Side-chain changes in a minibinder against a bacterial serine hydrolase

The binder covered a patch of a bacterial serine hydrolase family protein where a helix lies beside strands and loops. Small and nonpolar residues made up part of this surface, with acidic and basic side chains close by.

Target sequence: MAQIYVVHGYTASPDENWFPWIQEYADQQKASLKVLRLDPSPTPTLEVWKRQMDEQVDEIDENTIFIAHSLGCIATLHFLTKKLKTQKIKQVVLVAGFNGRLGRLDEVNPFIDACKIDFDLLKRQIAHRVVIYSAGDDRVLPKFSLEQARSLDAKAIEAQHQGHFIDSQGCTELVEVWQAILPHIIVE

Starting binder, 67 residues: VDFYTDDSPEGKAIFRAQAKAYIEEQLESHPQYDGIRDDVHPEEMVNEELRAMLRYIERMNAKAASQ

Computed backbone of the complex, before any changes:
Amino acid sequence: MAQIYVVHGYTASPDENWFPWIQEYADQQKASLKVLRLDPSPTPTLEVWKRQMDEQVDEIDENTIFIAHSLGCIATLHFLTKKLKTQKIKQVVLVAGFNGRLGRLDEVNPFIDACKIDFDLLKRQIAHRVVIYSAGDDRVLPKFSLEQARSLDAKAIEAQHQGHFIDSQGCTELVEVWQAILPHIIVE
Amino acid sequence: VDFYTDDSPEGKAIFRAQAKAYIEEQLESHPQYDGIRDDVHPEEMVNEELRAMLRYIERMNAKAASQ
Repeated sequence: MAQIYVVHGYTASPDENWFPWIQEYADQQKASLKVLRLDPSPTPTLEVWKRQMDEQVDEIDENTIFIAHSLGCIATLHFLTKKLKTQKIKQVVLVAGFNGRLGRLDEVNPFIDACKIDFDLLKRQIAHRVVIYSAGDDRVLPKFSLEQARSLDAKAIEAQHQGHFIDSQGCTELVEVWQAILPHIIVE
Repeated sequence: VDFYTDDSPEGKAIFRAQAKAYIEEQLESHPQYDGIRDDVHPEEMVNEELRAMLRYIERMNAKAASQ
């Protein structure tokens, strides 16, 4: 039985964007899905978010899946770098992620700079690695997400959505995430 | 603009020159890109990233034309 964790981004919450929608779909498959609540998301710090992730993520195993959005992507990779020294997980799905500073949103640069990612470890310990990006993403340019995909040797999927995967841009569902995880959560 | 598609080393080099020139021209001549000009350095991008930036520009130009 898959355990799914969803990690939201800067200024977000579990009640926004496509997160309620993916929760509903996981429930229909009797899959355990938990959208983490990471506060204060308008003024995030890596130390606080890492502690909150430690508190909300139960024991992980080879059936665990992480889904992350935007700033949540680098936070998740930092978290997993610490967690996966000897453990493996099934999958990571990174939506509109990036490895470093964006050249905008400078208020999150201290968070970004504090993240430490061991890409070689993550490539070994995560069985399936997927990056989803939008060619029209005006917050995280497509090249940043493609750079993250290259660093992880991940499958890169260009989504139909033409923005940053937020509800104010019309993204309240994200079928590409569901399609990416579905093969790994179906139990006969 | 048609971009060179030959998969040879020479063809890839021609594509990079075409993509670099087009991206730089678009970023310089269209005010809608003023906010990203300093973030985009085509000489530092691999071909997959260049192709994604070409699609980004195509979509943003189409959006601007429809408004």

All structures and binding outcomes here were computed, and none was measured.

At the start, the binder's second helix placed Ile36 against target Leu141, while its Asp39 made a backbone hydrogen bond to target Lys143. In the following loop, Val40 and Met45 lay against that lysine and Val46 against target Arg150. The third helix supplied the rest of the interface through Glu48, Glu49, Arg55, Tyr56, Arg59 and Met60. Each change was made on the best design so far and compared with it.

The first step was Arg55Lys, and predicted binding was greatly weakened. Binder Arg55 had hydrogen-bonded to target Tyr133 and formed a salt bridge with target Glu158, both on strands. With lysine, the binder could not be placed reliably. Lysine keeps the charge, so arginine's reach and its several hydrogen-bond donors probably mattered.

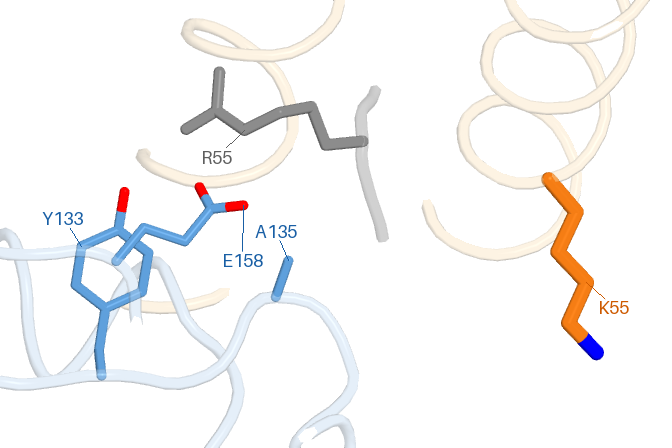
Arg55Lys overlaid on the earlier pose, with the old side chain gray, the new one orange, and target Tyr133, Ala135 and Glu158 blue. Dashes in these pictures mark polar contacts in a single prediction; the text follows the consensus of the predictions, so the two can differ.

For binding to the target, Val40Lys was predicted to be highly detrimental. The binder's loop valine had rested against target Lys143, and the variant found no convincing position. A second lysine there would presumably bring two positive charges together.

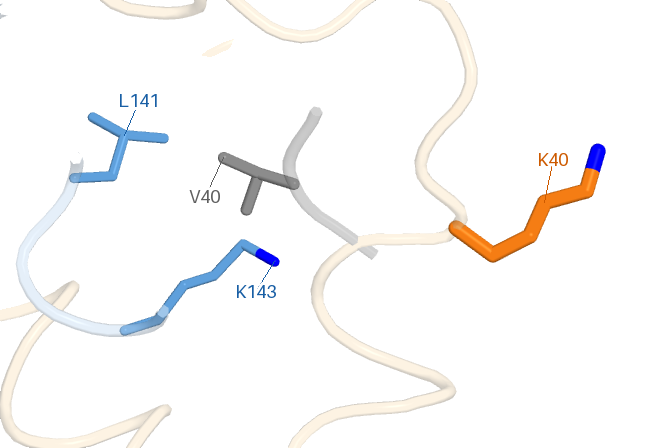
Val40Lys overlaid on the earlier pose, near target Leu141 and Lys143.

With Arg59Glu, the binder's affinity was expected to fall steeply. Arg59, on its third helix, had lain against target Gln162 and hydrogen-bonded to it. The variant's placement was uncertain, but glutamate cannot normally donate such a bond and might also be repelled by nearby target Glu158.

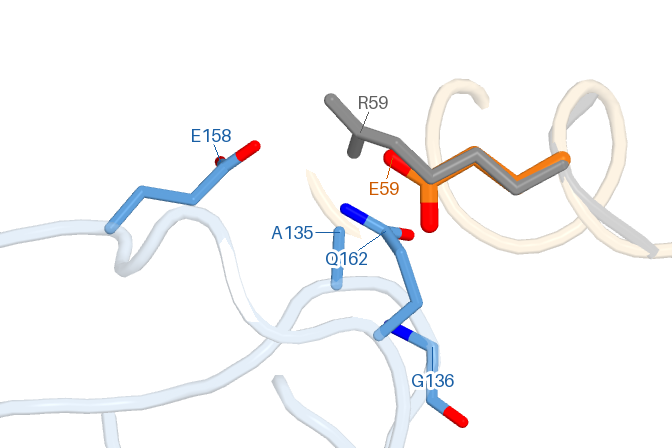
Arg59Glu on the earlier pose, with target Ala135, Gly136, Glu158 and Gln162.

For the binder carrying Asp39Pro, modelled association was strongly disfavored. Binder Asp39 had made the backbone hydrogen bond to target Lys143, and no dependable complex emerged with proline. Its ring restricts the backbone and may have distorted this part of the second helix.

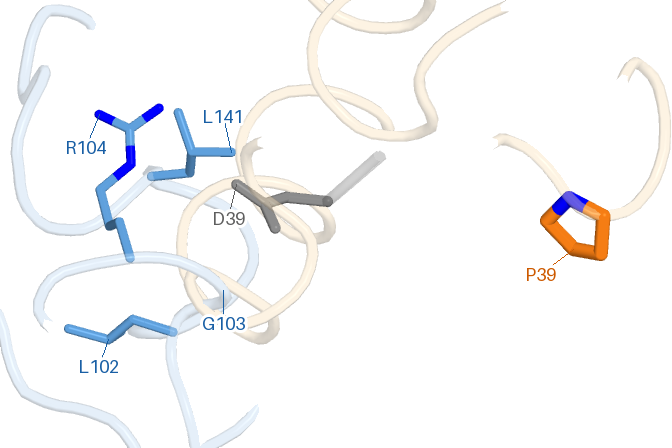
Asp39Pro on the earlier pose, beside target Leu102, Gly103, Arg104 and Leu141.

Versus the best design so far, Glu49Gln was predicted to bind worse. Binder Glu49 had touched Leu146 and paired with Arg150 on the target helix. The variant had no well-defined binding mode. Since glutamine is similar in size but neutral, loss of the salt bridge was the likely cause.

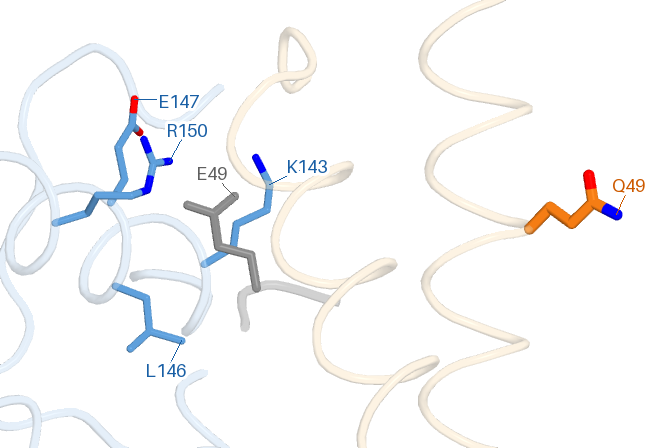
Glu49Gln on the earlier pose, facing target Lys143, Leu146, Glu147 and Arg150.

In the model, Ile36Glu appeared to leave the binder much worse at binding. The isoleucine had made a hydrophobic contact with target Leu141, and the variant could not be positioned with confidence. A carboxylate against leucine would probably lose water without gaining a polar partner.

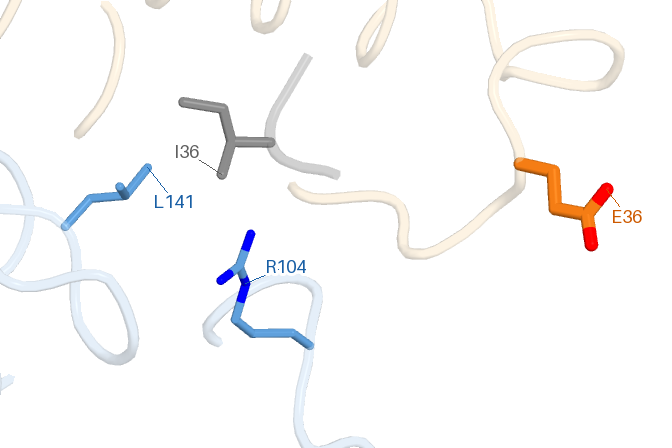
Ile36Glu overlaid on the earlier pose, near target Arg104 and Leu141.

Next came Glu48Met, and predicted binding weakened. Binder Glu48 had leaned on target Leu146, and the variant gave no trustworthy arrangement. Methionine ought to suit a leucine neighbor, so the contacts did not explain this result.

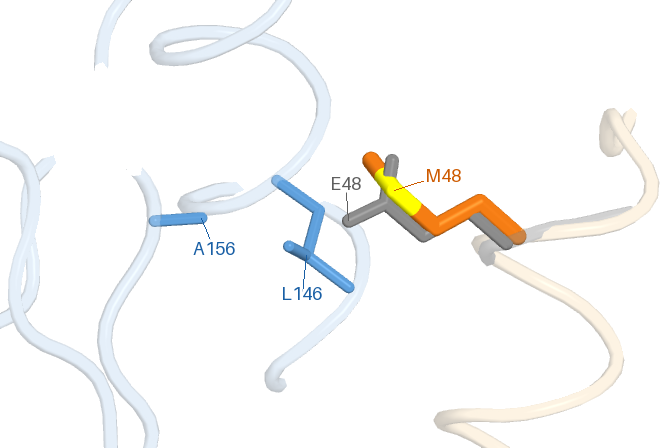
Glu48Met on the earlier pose, with target Leu146 and Ala156.

For binding to the target, Tyr56Phe was computed to be highly beneficial. On the binder's third helix, the tyrosine had sat against target Ala135, Gly136, Leu141 and Pro142. Phenylalanine kept those contacts and added target Asp137 and Asp138. The hydroxyl had shown no hydrogen bond to the target, so removing it may have avoided burying an unpaired polar group and let the ring settle along the loop. This variant became the best design so far, and Phe56 was carried forward.

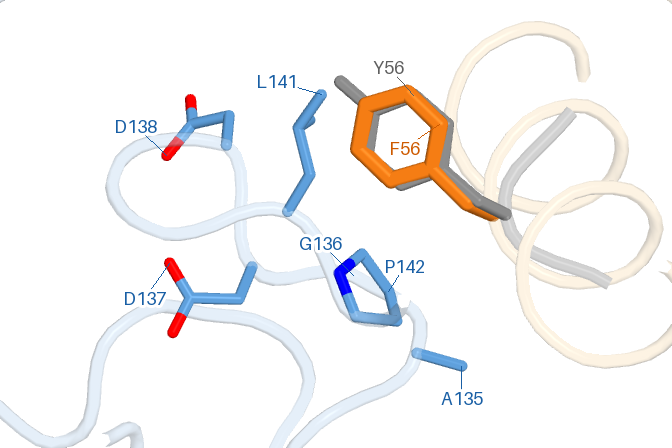
Tyr56Phe among target Ala135, Gly136, Asp137, Asp138, Leu141 and Pro142.

With Glu49Ser added, affinity was expected to drop sharply. In the Phe56 design, binder Glu49 sat near the like charge of target Glu147 but still met Leu146 and bridged to Arg150. The serine variant had no clear placement. A short, neutral side chain probably sacrificed more in packing and charge pairing than it saved in repulsion.

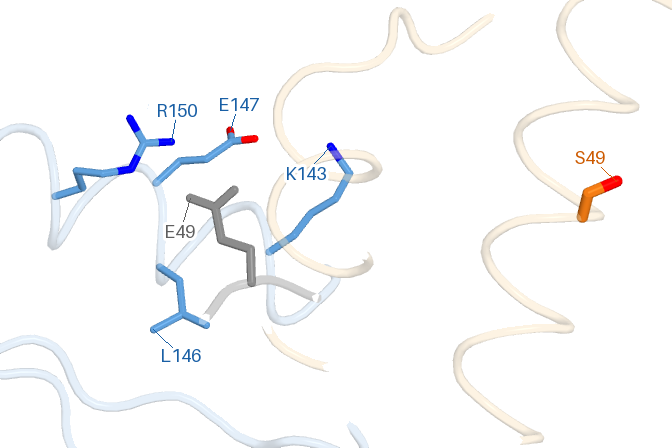
Glu49Ser on the earlier pose, facing target Lys143, Leu146, Glu147 and Arg150.

For the binder carrying Asp39Gln, predicted association was heavily disfavored. The aspartate had touched target Gly103 while keeping its backbone bond to Lys143. Glutamine instead lay against target Pro40, outside the original patch. That relocation suggested that the negative charge helped hold the second helix near target Arg104 and Lys143.

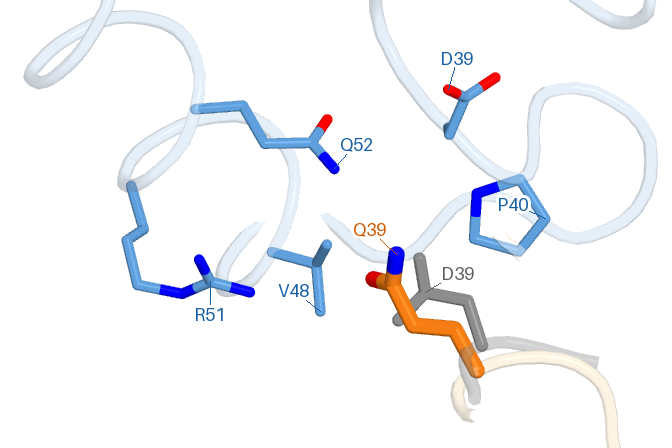
Binder Asp39Gln, with the old binder overlaid on the new pose, near the target's own Asp39, Pro40, Val48, Arg51 and Gln52.

Against the best design so far, Arg55Met was predicted to bind far worse. Methionine touched target Ala135 but gave up the hydrogen bond to Tyr133 and the salt bridge to Glu158, and binder Glu49 lost its contact with target Leu146. Together with the lysine result, this suggested that neither charge nor a long chain alone could replace arginine.

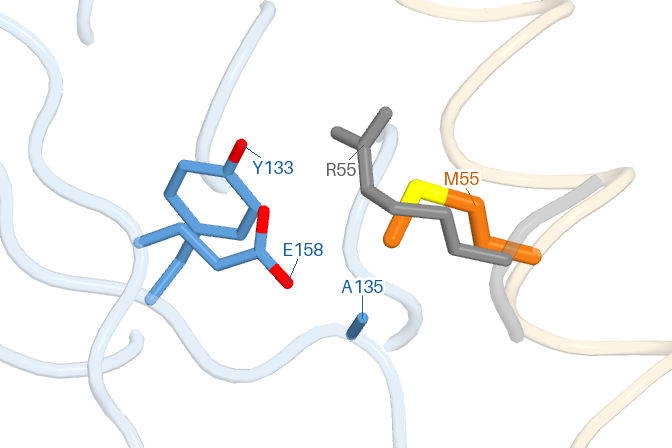
Arg55Met beside target Tyr133, Ala135 and Glu158.

In the model, Glu49Leu appeared to make a much poorer binder. No reliable complex was obtained. Leucine could in principle pack with target Leu146 as the glutamate had, but it cannot pair with target Arg150, which again pointed to the salt bridge.

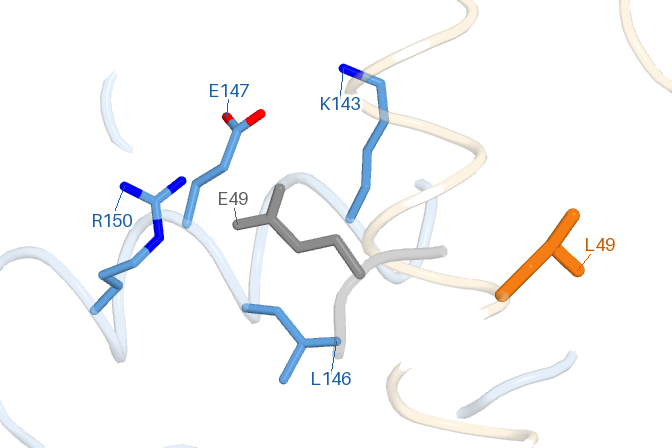
Glu49Leu on the earlier pose, with target Lys143, Leu146, Glu147 and Arg150.

The next change was Asp39Glu, and predicted binding improved. Glutamate kept the contact with target Gly103 and the backbone bond to Lys143, and now also reached target Leu102, Arg104 and Phe144. It formed a salt bridge with Arg104 and a hydrogen bond to that residue's backbone. Elsewhere, binder Ala52 and Met53 came against target Pro142. One extra methylene apparently brought the charge within reach of its partner. Glu39 joined Phe56 in the best design so far.

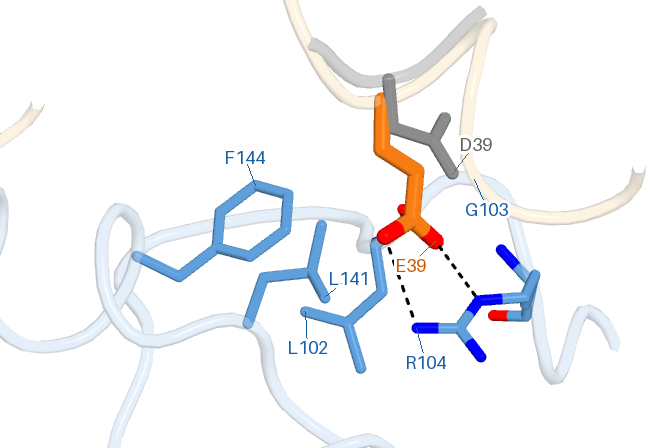
Asp39Glu with target Leu102, Gly103, Arg104, Leu141 and Phe144.

For binding on this background, Glu49Arg was predicted to be severely detrimental. Binder Glu49 had lain against target Lys143 and Leu146 and paired with Arg150. The variant's position was unresolved, plausibly because reversing the charge put an arginine between two basic target residues.

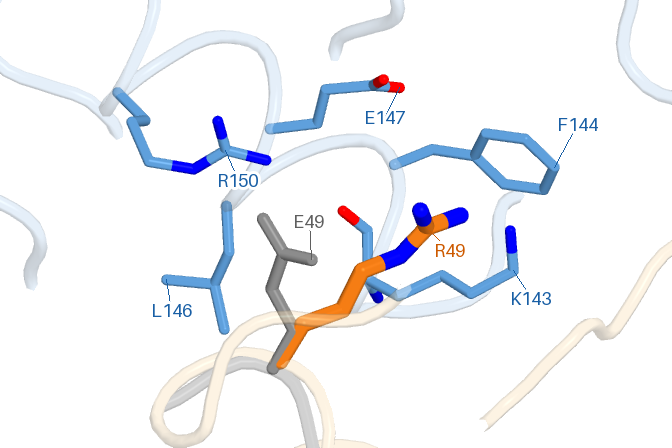
Glu49Arg on the earlier pose, facing target Lys143, Phe144, Leu146, Glu147 and Arg150.

With Ile36Glu, now tried alongside Glu39 and Phe56, computed affinity again fell a long way. The contact with target Leu141 disappeared, and the new glutamate found no lasting partner. The binder shifted, and its Glu39 lost its packing, hydrogen bond and salt bridge with target Arg104. The isoleucine thus seemed to help position its neighbor one helical turn away.

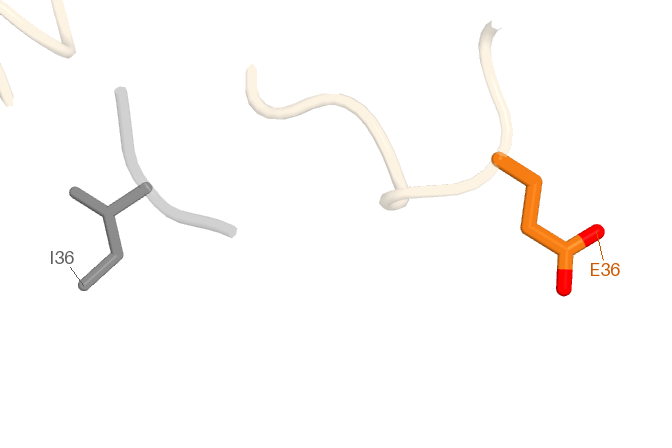
Ile36Glu, with the old binder overlaid on the new pose and no target residue close enough to draw.

For the binder carrying Arg59Glu on the same background, modelled association was disfavored. Glutamate touched target Gly136 and Gln162 but lacked the arginine's hydrogen bond to Gln162. Binder Arg55 gained a contact with target Ala135, and binder Lys63 bonded to the Gln162 backbone. However, binder Val40, Glu49 and Ala52 came away from target Lys143, Leu146 and Pro142, respectively, and the gains apparently did not cover the losses.

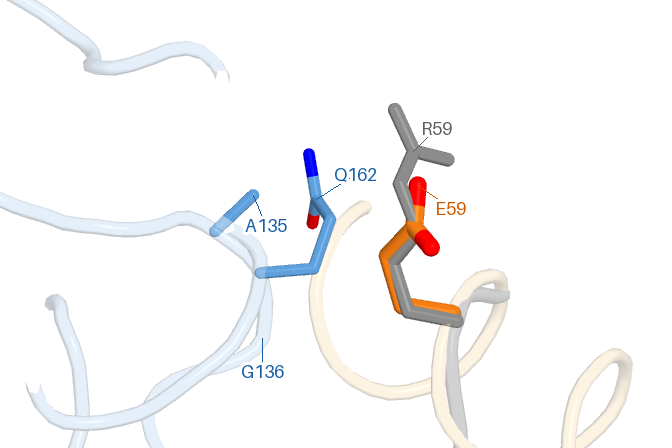
Arg59Glu beside target Ala135, Gly136 and Gln162.

The best design overall was Asp39Glu + Tyr56Phe, which had a confidently modelled interface and was predicted to bind far better than the start.

Its sequence: VDFYTDDSPEGKAIFRAQAKAYIEEQLESHPQYDGIRDEVHPEEMVNEELRAMLRFIERMNAKAASQ

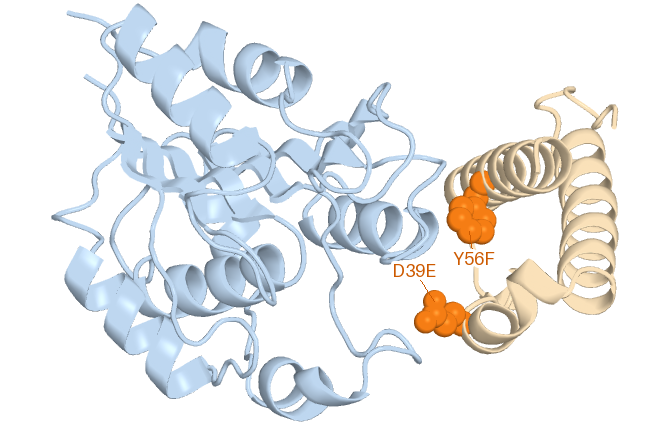
The whole final complex, with the target pale blue, the binder pale orange, and the Asp39Glu + Tyr56Phe side chains as orange spheres.

For this target, the predictions favored nonpolar packing flanked by well-matched charges. The packing called for phenylalanine at binder position 56, against the target surface from Ala135 to Pro142, with nonpolar residues such as Ile36 on target Leu141 and Val40 along target Lys143. Glutamates at binder positions 39 and 49 suited target Arg104 and Arg150. Arginine suited position 55, facing target Tyr133 and Glu158, and position 59, facing target Gln162. On the binder, the predictions argued against an acid at 36 or 59, lysine at 40, proline or glutamine at 39, methionine in place of Glu48, loss of the negative charge at 49, and lysine or methionine at 55.